The starting design was a helical minibinder of 82 residues, modelled against the HTH-type transcriptional repressor GlcR.

Target sequence: MFAIERIKIIKNYLIENKQLEVNILSKMLNVSEVTIRRDLEKLEKEGFITRTHGGAVLNSEDNIYIENNLTDNAYEESTDYNDIADIAIEMINDDDVIMLSNGIINLSIAKKLITKKNLTIVTNDILIAAELANHQTIKVILLGGVIDSSTKSVFGTLTIDNLNLFFVNKLFIEVNGISSNLDVTVSSINIASLIQASIKNSNERIVLCSSEAFKKNSFYKVGKLTEITEKIITSPNIDDNFKTEIFNNNIQLFTSVNAFEDHL

Starting binder sequence: MEELRRLAREALEAIDRYFEAEPDSPEARRLRREIERLVRRIVALARREPRLALYAKELEVGLEKGSMKALKFYTEQVLRYA

All structures and outcomes here were predicted computationally, and none was tested by experiment.

The binder sat on GlcR through its third and fourth helices. On helix 3, L54 and Y55 lay against target F254, K57 formed a salt bridge with target E90, and V61 touched target V257. Helix 4 ran from target F260 and D262, met by K69, along the strand at 252–254 to target F247 and N250, met by R80. Each trial was made from, and compared with, the best design so far, called the template.

In trial 1, K57R with Y74R gave weaker predicted binding than the template. K57 had paired with target E90, and Y74 had hydrogen-bonded to the backbone of target T255. The variant could not be placed reliably. Arginine kept the charge at 57 but replaced an aromatic ring at 74, the larger chemical change, though neither mutation was tested alone.

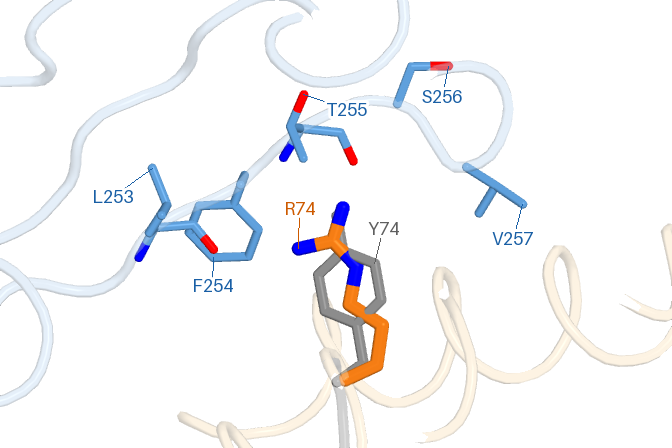
Y74R laid onto the template's pose near target F254 and T255, with the old side chain gray, the new one orange and target residues blue. Here and below, any dashes link polar atoms that lie close in one sampled model; the text follows the consensus of the predictions, so the two can differ.

In trial 2, Q77W left predicted binding about equal to the template's. Q77, on helix 4, had only grazed the target, whereas tryptophan packed against target F247 and L253. Meanwhile K57 lost its salt bridge to target E90, so gain and loss may have cancelled. The mutation was not kept.

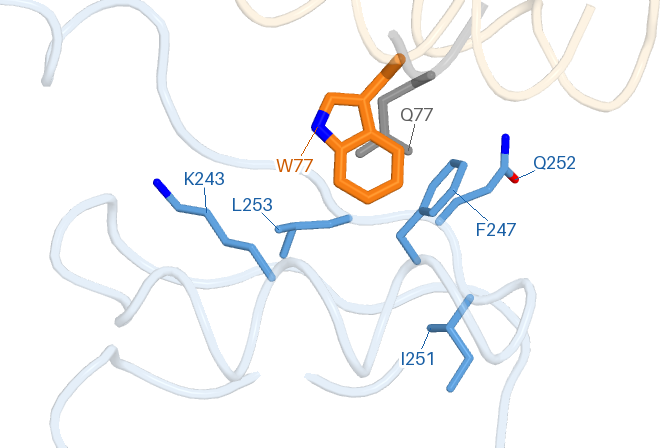
Q77W beside target F247, Q252 and L253.

In trial 3, L54M on helix 3 was predicted to favor binding, and the variant became the template. Methionine touched the same target residues as leucine: E90, M91 and F254. The contacts alone did not explain the gain, although a flexible, unbranched chain may have fitted this surface more closely.

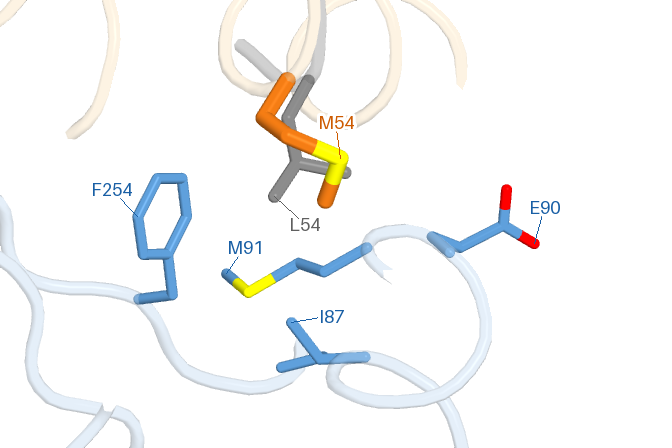
L54M among target I87, E90, M91 and F254.

In trial 4, E58M gave far weaker predicted binding than the template. E58, on helix 3, had lightly brushed target I87, T255 and V257. Methionine might seem suited to such largely nonpolar neighbors, but the variant had no dependable binding position, and the old contacts offered no reason why.

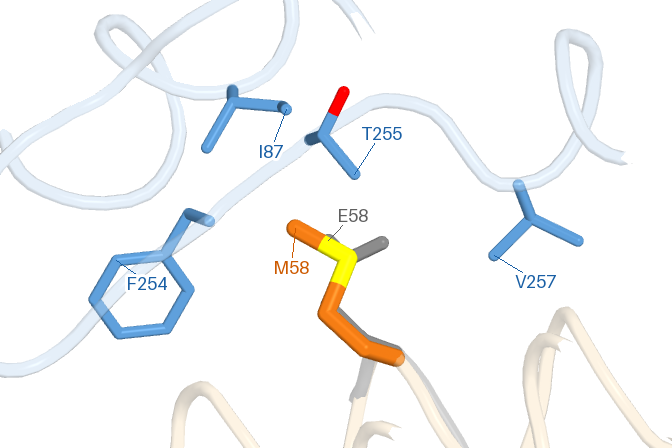
E58M laid onto the template's pose near target I87, F254 and V257.

In trial 5, K69G made the design a much poorer predicted binder. K69, near the start of helix 4, had rested against target F260 and D262 and made a backbone hydrogen bond with the latter. No reliable complex emerged with glycine, which removes side-chain packing and may also have loosened the helix.

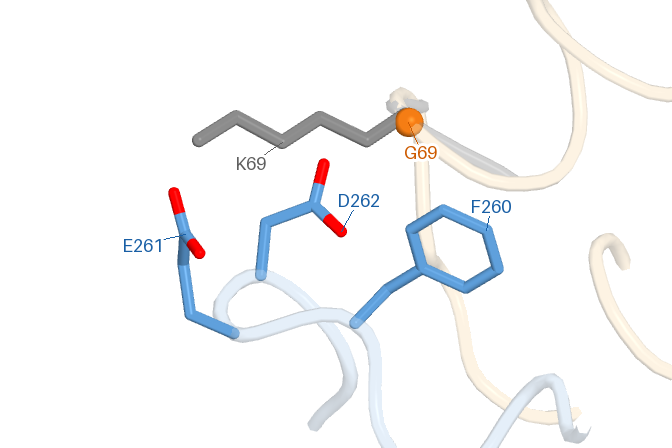
K69G laid onto the template's pose near target F260 and D262.

In trial 6, A44E with V61K favored binding in the prediction, and both entered the template. Position 44, on helix 2, had no lasting target contact before or after. K61 kept valine's packing against target V257 and added a salt bridge to target E90. Lysine can serve both neighbors, having a hydrocarbon stem and a charged tip, but its effect was not separated from that of A44E.

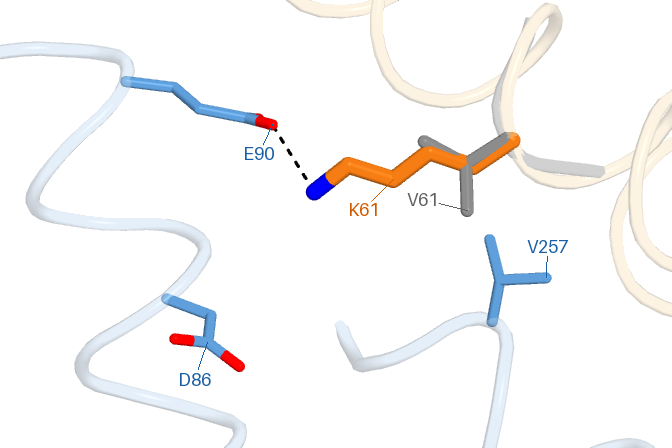
V61K near target D86, E90 and V257, with the old binder laid onto the new pose.

In trial 7, R80I gave weaker computed binding than the template. Arginine had both packed against target F247 and hydrogen-bonded to its backbone. Isoleucine kept only the packing. The missing bond may have mattered, as may the fit of a short, beta-branched side chain.

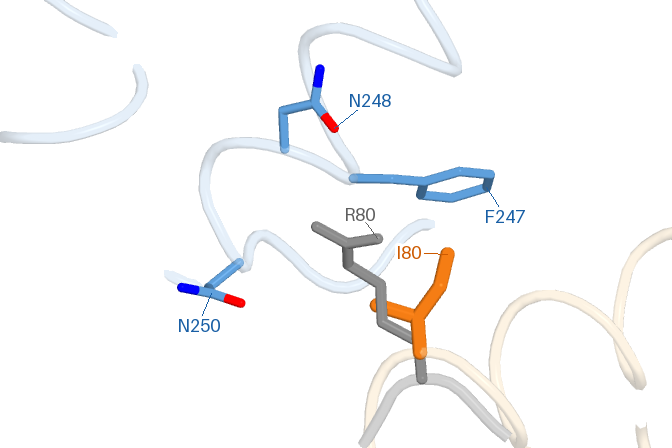
R80I beside target F247, N248 and N250.

In trial 8, Y81L made the design a poorer predicted binder. Y81, at the end of helix 4, had lain against target N250 and Q252 and hydrogen-bonded to the backbone of target I251. Leucine retained only the Q252 contact. Hydrogen bonds from Y55 to target Q252 and from R80 to target F247 also vanished, suggesting that the tyrosine steadied its neighbors.

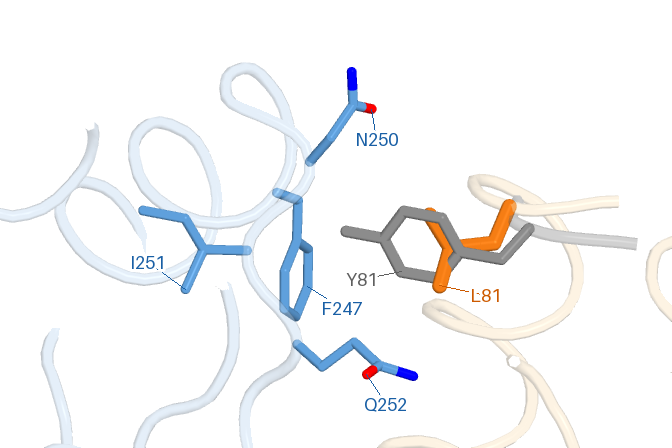
Y81L beside target N250, I251 and Q252.

In trial 9, K69L with Y81Q was predicted to disfavor binding strongly. In this template K69 had touched target F260 and H263, while Y81 held target residues 250–252. The variant's placement was uncertain. Removing a charge at one end of helix 4 and a ring at the other may have loosened both ends.

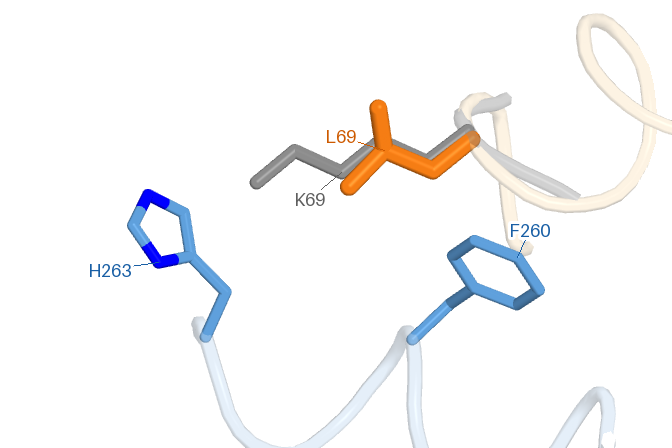
K69L laid onto the template's pose near target F260 and H263.

In trial 10, M54F gave far weaker modelled binding than the template. Methionine had nestled against target E90, M91 and F254, but phenylalanine yielded no trustworthy arrangement. Since leucine had also been accommodated here, the rigid ring was probably the obstacle.

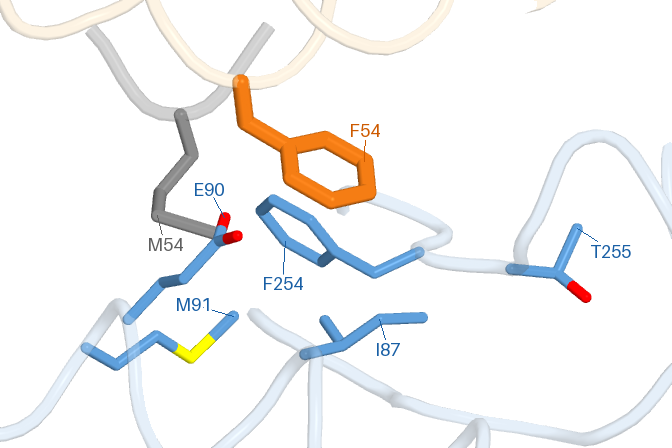
M54F among target I87, E90, M91 and F254.

In trial 11, E58D made the design a much poorer predicted binder. In this template E58 lay close to target E90, a like charge. Aspartate kept that charge on a shorter side chain less suited to a helix, which may explain why the variant found no reliable position.

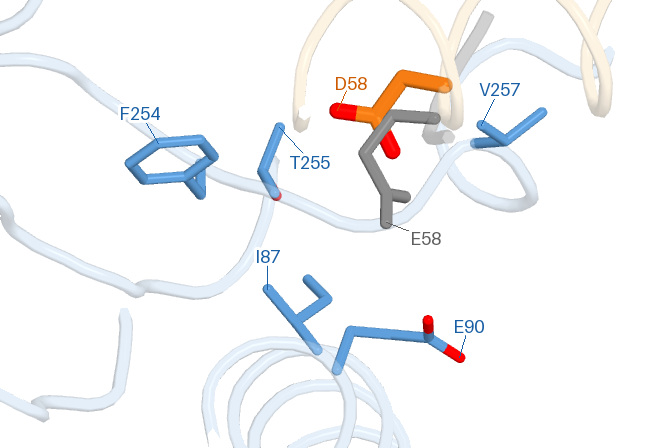
E58D near target I87, E90 and F254.

In trial 12, Q77E on helix 4 strongly disfavored computed binding. Q77 now packed against target F247 and L253 and hydrogen-bonded to the latter's backbone. The variant could not be placed with confidence. Glutamate has a similar shape but lacks the amide's hydrogen-bond donor, and its charge was probably costly beside nonpolar residues.

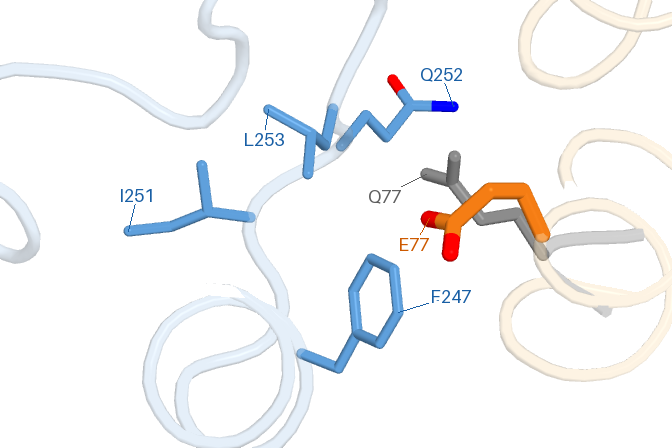
Q77E laid onto the template's pose near target F247 and L253.

In trial 13, R48E with M54F gave far weaker predicted binding than the template. R48, on helix 2, had made no steady contact, while M54 had lain against target E90, M91 and F254. As with M54F alone, no dependable complex appeared, so the charge reversal did not rescue the ring.

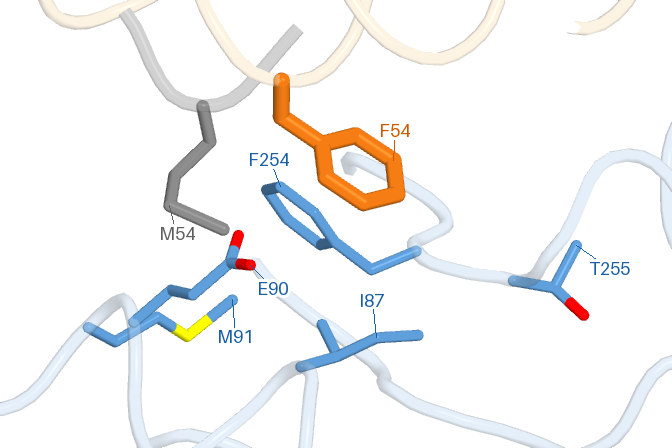
M54F near target E90, M91, F254 and T255.

In trial 14, E58G with K61G made the design a much poorer predicted binder. The pair removed the acid near target E90, but also the lysine that had bridged to it and touched target V257. The binding position became uncertain, perhaps in part because two glycines a turn apart destabilized helix 3.

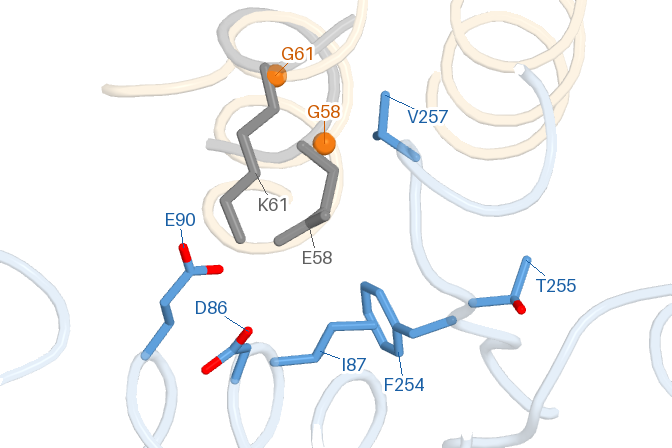
E58G and K61G laid onto the template's pose near target I87, E90 and V257.

In trial 15, E58M was predicted to favor binding and joined the template. Methionine replaced the like charge near target E90 with packing against target I87 and F254. K57 also gained a salt bridge to target E90, and K61 packed against that same residue. This mutation had fared very badly in trial 4, when the template lacked A44E and V61K. Plausibly K61 helped seat the helix so that methionine could fit. A mutation rejected in one background can thus succeed in another.

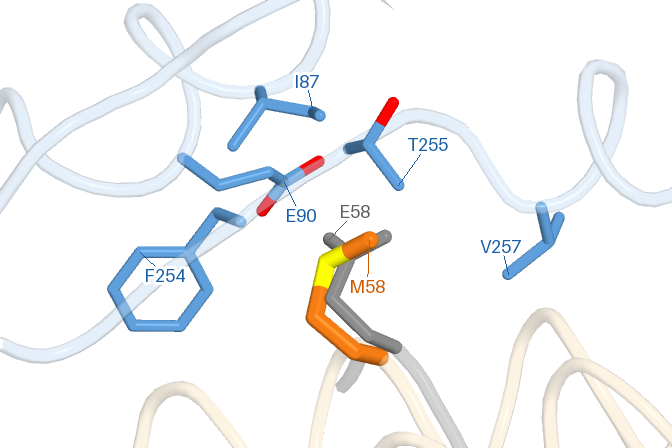
E58M among target I87, E90 and F254.

In trial 16, E76Y with R80L gave stronger predicted binding than the template, and both were kept. E76 had made no stable contact, whereas tyrosine lay against target F247. L80 also packed there, giving up arginine's backbone hydrogen bond, and Y81 gained packing against target I251. Broader nonpolar cover of target F247 may have outweighed the lost bond, which would fit the setback with R80I alone, but neither mutation was isolated.

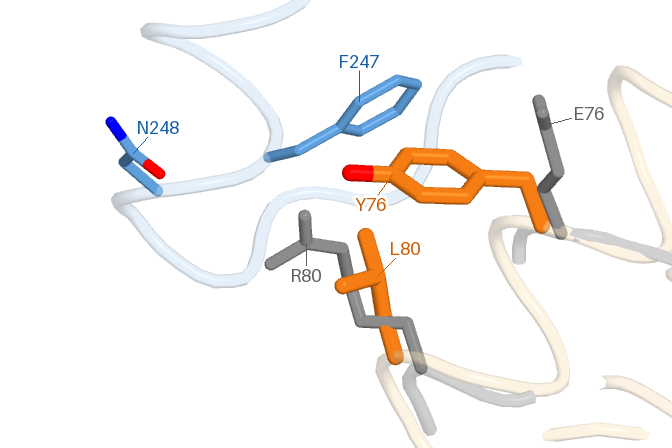
E76Y and R80L beside target F247 and N248.

In trial 17, M54E made the design a much poorer predicted binder. Methionine had contacted target I87, E90, M91 and F254, and glutamate kept only the last two. It gained a salt bridge to target K231 but came near target E204. Lost packing and charge repulsion probably outweighed the new pairing.

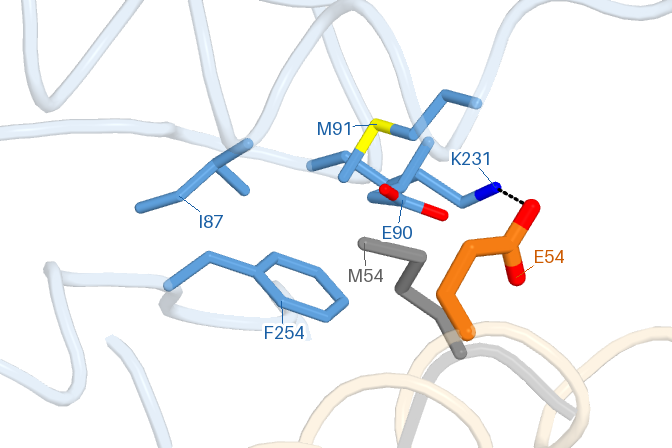
M54E among target I87, M91, K231 and F254.

The best design was that of trial 16, carrying A44E, L54M, E58M, V61K, E76Y and R80L. It was predicted to bind far better than the start, with a confidently modelled interface.

Final binder sequence: MEELRRLAREALEAIDRYFEAEPDSPEARRLRREIERLVRRIVELARREPRLAMYAKMLEKGLEKGSMKALKFYTYQVLLYA

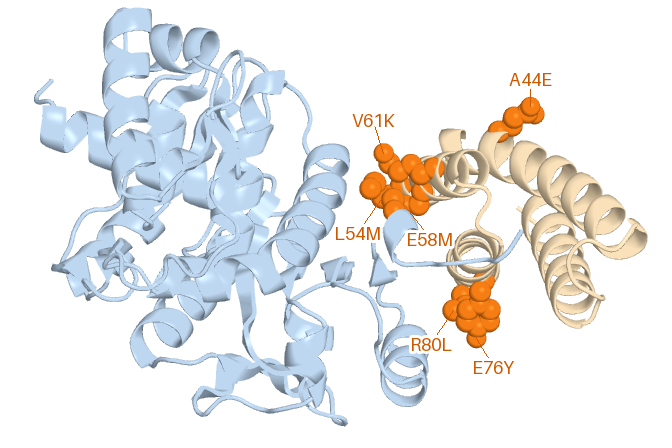
The final complex, with the target pale blue, the binder pale orange and side chains changed from the start as orange spheres.

On binder helix 3, the predictions favored flexible nonpolar side chains against target I87, M91 and F254: methionine at 54 and, once E44 and K61 were present, at 58. Lysines at 57 and 61 paired with target E90. On helix 4, they favored Y76 and L80 together around target F247, an uncharged residue at 77, and tyrosine at 81 reaching the target backbone. K69 held the region of target F260 and D262, while Y55, F73 and Y74 lined the target strand with aromatic rings. The changes to avoid, by these predictions, were phenylalanine or an acid at 54, aspartate at 58, an acid at 77, loss of the tyrosine at 81, and glycine in place of interface side chains.